User: What surface does this 84-residue minibinder cover on its target, gamma-hexachlorocyclohexane dehydrochlorinase from Bacillaceae?

Target: MSKTLEDRIDELEARHQIYEVIANYNHGVDKKDRELFMDVWEENAIWDLGDPGGCCRNKQEILERLEISWRDVPKTHHYTVNIVVTTDMENGMATAISDLDATAMDKEGTAFVIAGTYYDRFSKSTGKWRLAERKVKIHSFTPVSDLAAAKPSTHTNG

Starting binder: MNLAEEKEAALKELDELKQQAKEEMKKGEEEGNKDKLFLTPSLILFALQFMAAVEQAKSPEEVRKLLKEGKRVLRKGVREARAL

Structure prediction before any mutation:
């Protein structure tokens, strides 16, 4: 049975809103925008950071982990790309797989490049698309000696 | 010890292991040792993850379990990094 024009528009709007939820996760965490970051989550959302990082099971635990992360890794810049969304419009649900590429600097100035994959579930249970679950799988975590700026090199024998 | 005291002690031990991993990373950078530089970032990541999990722990037993596993993983990793 073919989709109506309205059905097709609804699905495209859902995909766009999901893309913005994904983007707002990044804007929220990277720009220290607590309200924006917390609004991407359902109340009982799961933020599965993998072992040993564990799993946050509601917005309160997510907020606690966000604040810990901001304290210990105060500078981050996330890119989420290669986003593939699969919708279930009848049930107001969706999944996505995407790639994470990020830079990070911890509170002691140690800088890293991070590569990973997000496995996401979304729901529209309150009339707005939100993350029901984000599972993070890190593939690599590579140091970068001069993430902030290039500095002159000096070499001496001694 | 109460939960807060258990957390503070565990975080201190995990941070000491994180600093040992960072020391090996710095040696790897100075020596051009690519094997050290491949290993040591993962140890730093694991240390950060263990420390965050300790901060969210709800009981002294949970803190002790996380610390035991964190010490096992990080000590093994630092020993391996030193051998490279």
């Amino acid at each position: 049975m073919s989709k109506t024009l309205e059905d097709r528009i609804d699905e495209l709007e859902a995909r766009h809103q999901i893309y913005e939820v994904i983007a707002n996760y990044n804007h929220g965490v990277d720009k220290k925008d607590r309200e924006l970051f917390m609004d991407v989550w359902e109340e009982n959302a799961i933020w599965d950071l993998g072992d040993p990082g564990g799993c946050c099971r509601n917005k309160q635990e997510i907020l606690e982990r966000l604040e810990i992360s901001w304290r210990d890794v105060p500078k981050t810049h996330h890119y989420t790309v290669n986003i593939v969304v699969t919708t279930d419009m009848e049930n107001g649900m969706a999944t996505a797989i995407s790639d994470l590429d990020a830079t990070a600097m911890d509170k002691e100035g140690t800088a890293f490049v991070i590569a990973g994959t997000y496995y996401d579930r979304f729901s529209k249970s309150t009339g707005k698309w939100r993350l029901a679950e984000r599972k993070v799988k890190i593939h690599s975590f590579t140091p970068v000696s001069d993430l902030a700026a290039a500095k002159p090199s000096t070499h001496t024998n001694g | 010890m109460n939960l807060a005291e258990e957390k503070e002690a565990a975080l201190k031990e995990l941070d000491e292991l994180k600093q040992q991993a960072k020391e090996e990373m710095k040696k790897g950078e100075e020596e051009g040792n690519k094997d050290k530089l491949f290993l040591t970032p993962s140890l730093i990541l694991f240390a950060l993850q263990f420390m965050a999990a300790v901060e969210q722990a709800k009981s002294p037993e949970e803190v002790r379990k996380l610390l035991k596993e964190g010490k096992r993983v990080l000590r093994k990793g630092v020993r391996e990094a030193r051998a490279l």

Expert: The binder's second helix lies across the target's nonpolar strand residues F112, F141 and P143, its loop at P52 and G53, and its charged helical stretch from E61 to D72. The binder's first helix reaches target D106, E108 and T110. All structures and effects on binding here are computed, not measured. Residues below are the binder's unless marked as the target's.

User: With the start as the baseline, what does M25V do?

Expert: M25V is predicted to leave binding about the same. Methionine in the first helix rests against target T110, while the shorter valine has no steady partner, so that contact seems dispensable.

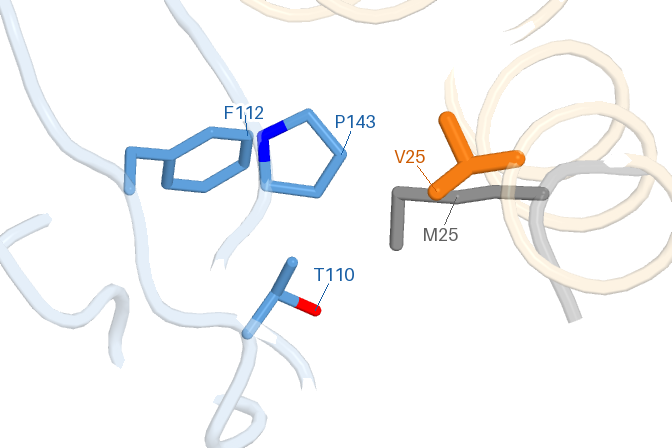
M25V near target T110, F112 and P143, with the old side chain gray, the new one orange and target residues blue. Dashes in these pictures mark polar contacts in a single prediction; a bond that most other predictions lack is treated as absent in the text.

User: What about P41V with Q56D, both in the second helix?

Expert: This mutant underperforms by a wide margin in silico. P41 touches target F112, F141 and P143, and valine keeps only P143. Q56 hydrogen-bonds to target R65 and the E61 backbone, whereas aspartate forms a salt bridge with R65 but sits near the like charge of target E64. Either substitution could be responsible.

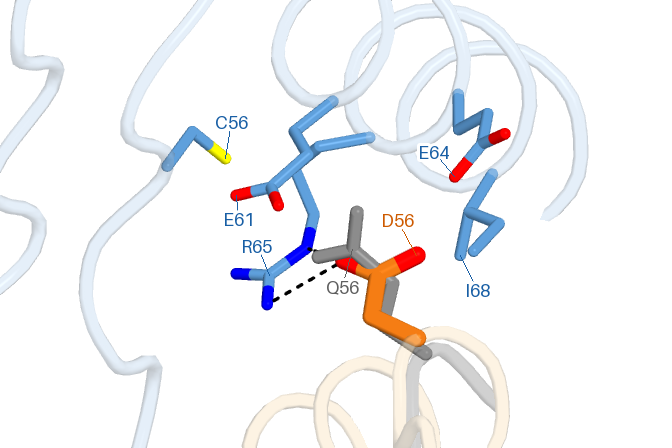
Q56D among target E61, E64, R65 and I68.

User: And Q56G?

Expert: Q56G is expected to reduce affinity greatly. The binder can no longer be placed reliably on the target. Glycine removes the side chain that bonds to target E61 and R65, and it may also loosen the helix.

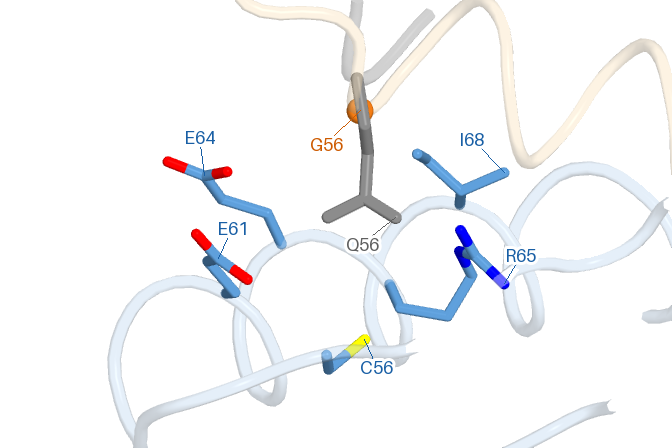
Q56G beside target E61, E64 and R65.

User: How does P41V fare alone?

Expert: P41V is predicted to strengthen binding greatly and becomes the baseline. Valine keeps target F112 and P143 but lets go of F141. L45 replaces I44 against target F112, and L48 reaches target D72. Valine restores the backbone NH that proline lacks, which may help the helix settle. This also points to Q56D as the liability in the earlier pair.

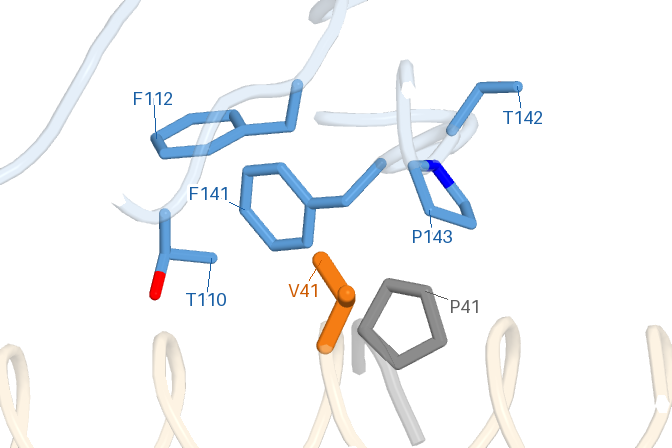
P41V facing target F112, F141 and P143.

User: What happens with L48N and A52Y?

Expert: Together they are expected to reduce affinity sharply. L48 lies against target D72 and A52 against target R65, but the mutant has no dependable bound arrangement. Lost leucine packing and added tyrosine bulk are both plausible causes.

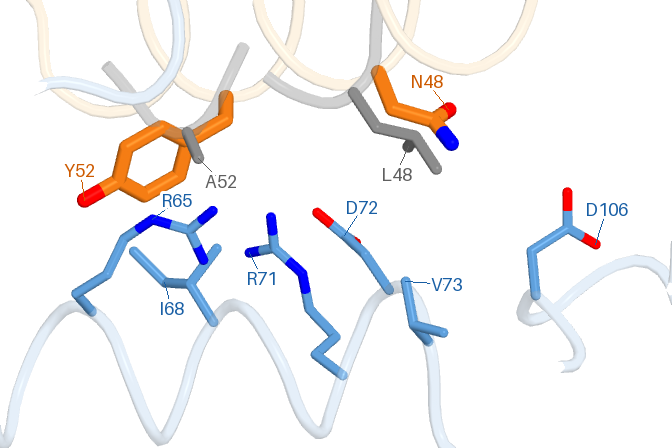
L48N and A52Y near target R65, I68 and D72.

User: And V41A with L45F?

Expert: The pair performs about as well as the baseline in silico and is not kept. Alanine retains valine's partners, target F112 and P143. L45 touches target F112 and F141, while phenylalanine here meets only F141. The substitutions could each be neutral, or could cancel.

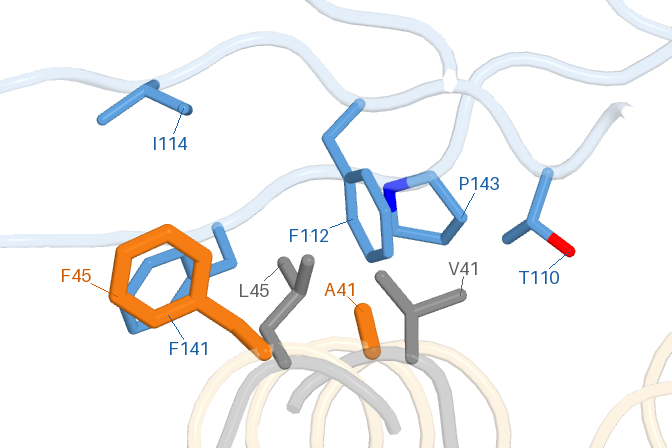
V41A and L45F against target F112, F141 and P143.

User: What does E55L do?

Expert: E55L is predicted to weaken binding greatly. Leucine preserves glutamate's contact with target I68 but loses the salt bridge to target R71. That pairing apparently outweighs any repulsion between glutamate and nearby target D72.

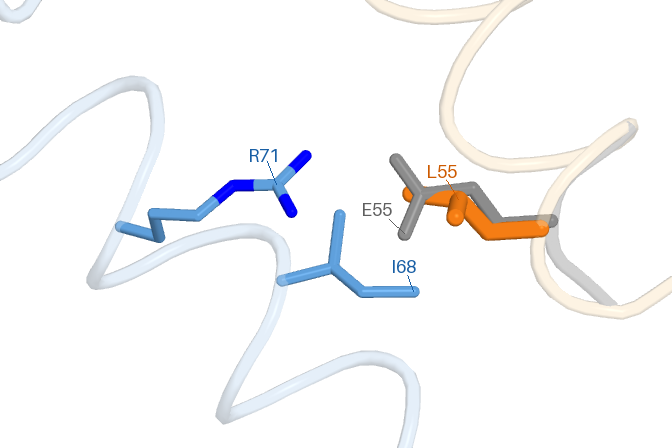
E55L beside target I68 and R71.

User: How about F50M?

Expert: Expected affinity hardly changes with F50M. Both side chains lean on target P52, so an aromatic ring seems unnecessary here.

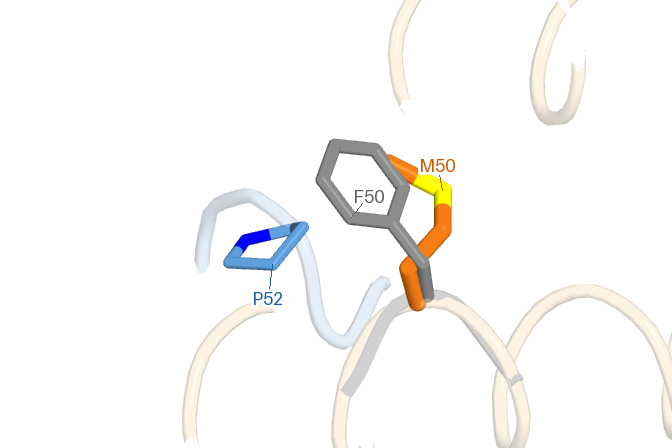
F50M next to target P52.

User: And A52Y by itself?

Expert: A52Y underperforms severely in silico. Alanine fits against target R65, whereas tyrosine leaves the binder's placement uncertain, probably because the ring has no room. This alone could account for the result with L48N, whose own effect remains unknown.

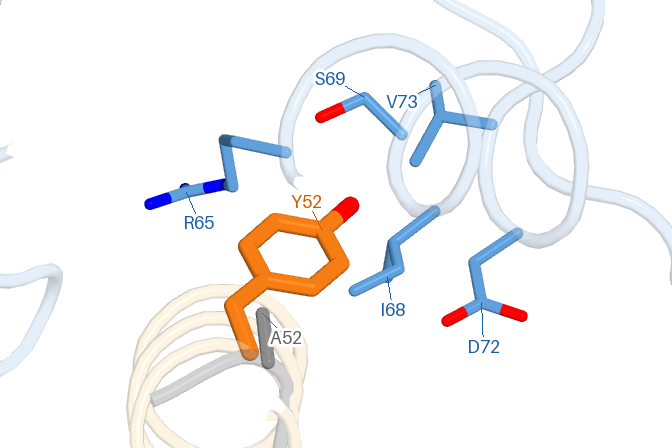
A52Y among target R65, I68, S69 and D72.

User: What about L45F alone?

Expert: L45F is expected to enhance affinity and joins P41V in the baseline. The ring keeps leucine's contacts with target F112 and F141 and extends to I138, while S42 and F46 also meet target F141. It probably fills this hydrophobic patch more fully, and V41A appears to have offset that benefit earlier.

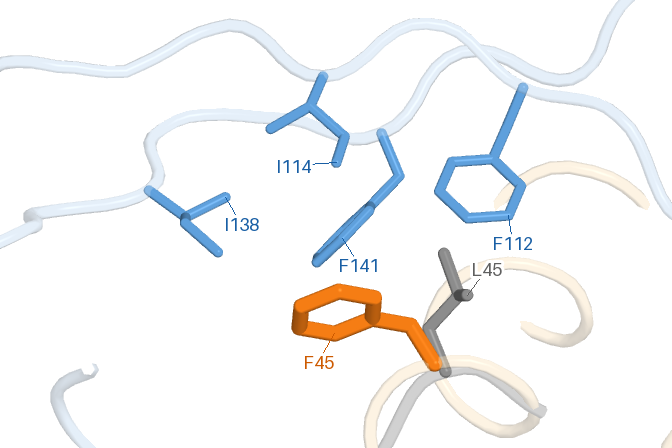
L45F with target F112, I114, I138 and F141.

User: What does F38M change?

Expert: F38M leaves predicted binding much as it is. Phenylalanine covers target T142 and P143, and methionine only P143, suggesting that the T142 contact adds little.

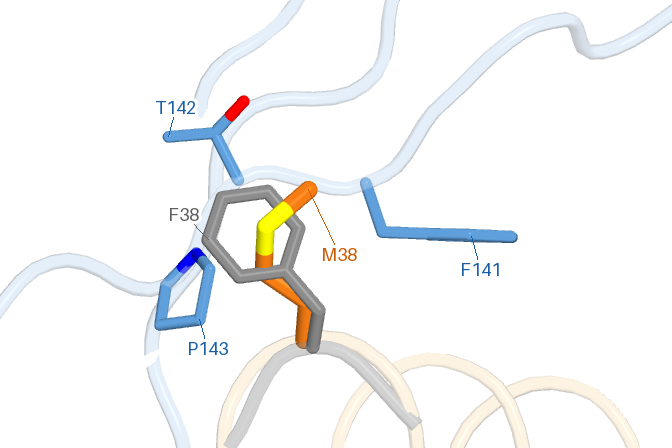
F38M near target F141, T142 and P143.

User: And a polar residue there, F38Q?

Expert: F38Q also roughly matches the baseline in silico, so F38 stays. Glutamine gives up target T142, keeps P143 and hydrogen-bonds to the target's F141 backbone. The position seems to accept quite different chemistries.

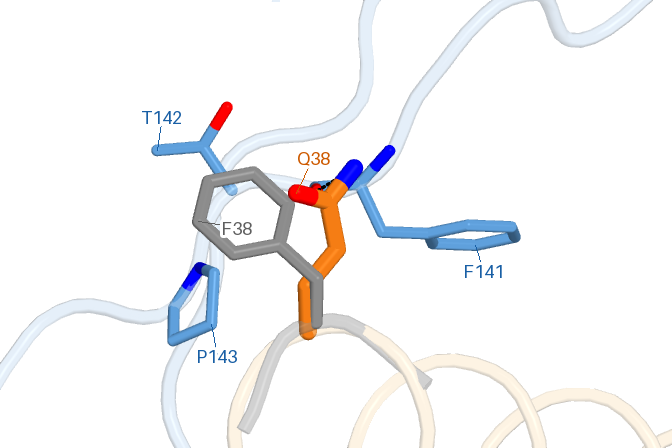
F38Q alongside target F141, T142 and P143.

User: How do A53I and Q56W fare together?

Expert: They are predicted to weaken binding drastically. In the baseline, A53 only grazes target P52, G53 and R65, and Q56 hydrogen-bonds to target E61, E64 and R65. The mutant has no convincing docked position. Tryptophan is unlikely to reproduce those bonds, and either larger residue might crowd the interface.

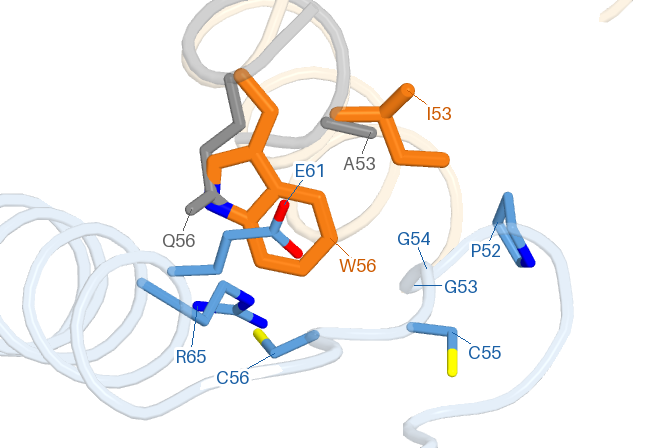
A53I and Q56W near target P52, G53, E61 and R65.

User: What about S42K with A53Q?

Expert: This mutant outperforms the baseline in silico, and both substitutions carry forward. Lysine touches target F141, as serine does. Glutamine reaches the loop that alanine only brushes, hydrogen-bonding to the target's P52 backbone and lying against G53 and G54. Glycines leave backbone accessible to a polar side chain, but neither substitution can be credited separately.

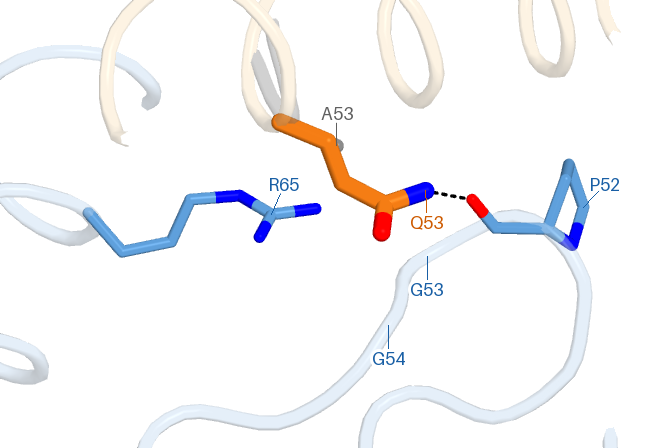
A53Q beside target P52, G53 and G54.

User: And L37R with Q49E?

Expert: Affinity is expected to stay about level, so neither is kept. Arginine, like leucine, rests on target P143. Glutamate keeps glutamine's contacts with target P52 and G53 and turns a hydrogen bond to target R65 into a salt bridge. The cost of stripping water from a charge may offset that pairing.

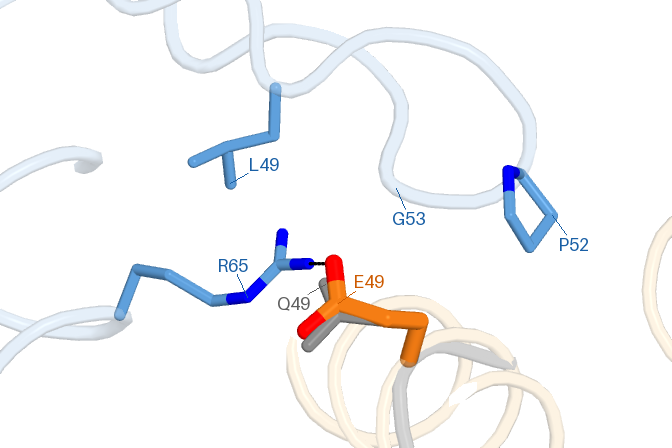
Q49E with target L49, P52, G53 and R65.

User: What does Q53T do?

Expert: Q53T makes little difference to predicted binding, and Q53 remains. Threonine touches target G53 but loses G54 and the bond to the P52 backbone. That hydrogen bond therefore looks optional, and is a doubtful explanation for the gain from S42K with A53Q.

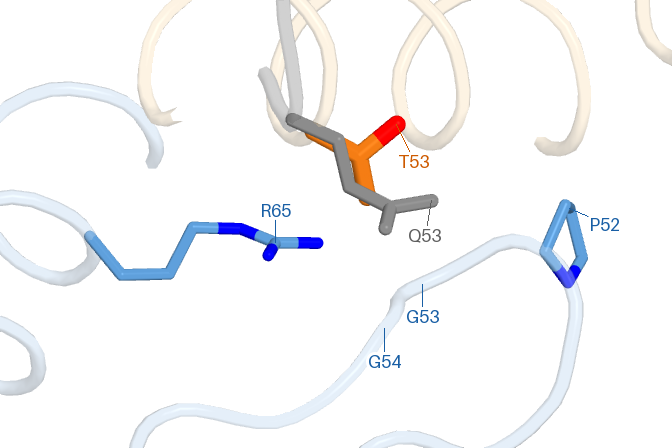
Q53T near target P52, G53 and G54.

User: How about F45Y?

Expert: F45Y is on a par with the baseline in silico and is not adopted. Both rings contact target F112, I114, I138 and F141, so the patch seems to tolerate the hydroxyl without rewarding it.

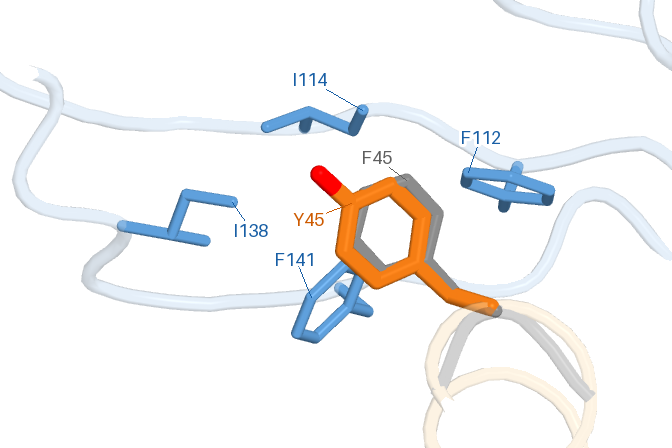
F45Y against target F112, I114, I138 and F141.

User: And K42H with E55D?

Expert: The pair is expected to reduce affinity. Histidine still touches target F141, and aspartate keeps target I68 and the R71 salt bridge, so the direct contacts do not explain the drop. Elsewhere, L37, F46 and L48 lose target P143, F141 and D72, respectively. Either substitution might shift the helix.

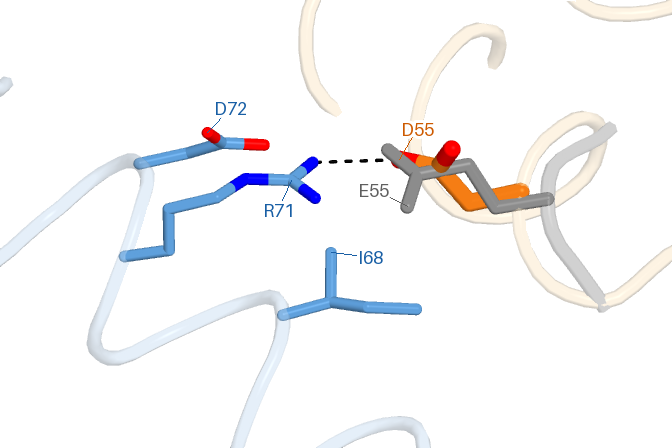
E55D beside target I68, R71 and D72.

User: Which design comes out best overall?

Expert: The one carrying P41V, S42K, L45F and A53Q, which far outperforms the start in silico and has a confidently modelled interface.

Its sequence: MNLAEEKEAALKELDELKQQAKEEMKKGEEEGNKDKLFLTVKLIFFALQFMAQVEQAKSPEEVRKLLKEGKRVLRKGVREARAL

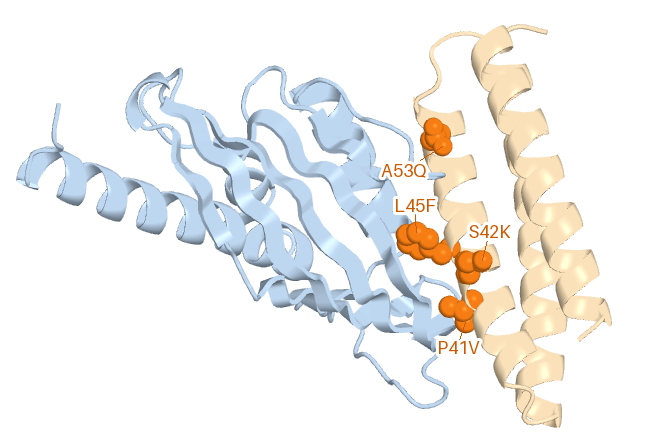
The whole final complex, with the target pale blue, the binder pale orange and side chains that differ from the start as orange spheres.

User: What does this target want from a binder?

Expert: The predictions favor a helix that is nonpolar over the target's strands and offers polar partners to its charged helix. On the strands, they prefer valine at binder position 41, against target F112 and P143, over proline and apparently alanine. At 45, they prefer phenylalanine or tyrosine, spanning target F112, I114, I138 and F141.

Against the target's helix, they favor a small alanine at 52, glutamate at 55 to pair with target R71, and glutamine at 56 to hydrogen-bond with target E61, E64 and R65. Lysine at 42 is favored in combination with glutamine or threonine at 53, beside the target's loop. Positions 25, 37, 38, 49 and 50 tolerate the substitutions tried.

The predictions argue against tyrosine's bulk at 52, leucine in place of the charge at 55, and glycine or aspartate at 56. They also disfavor A53I with Q56W and K42H with E55D, though those are known only as pairs.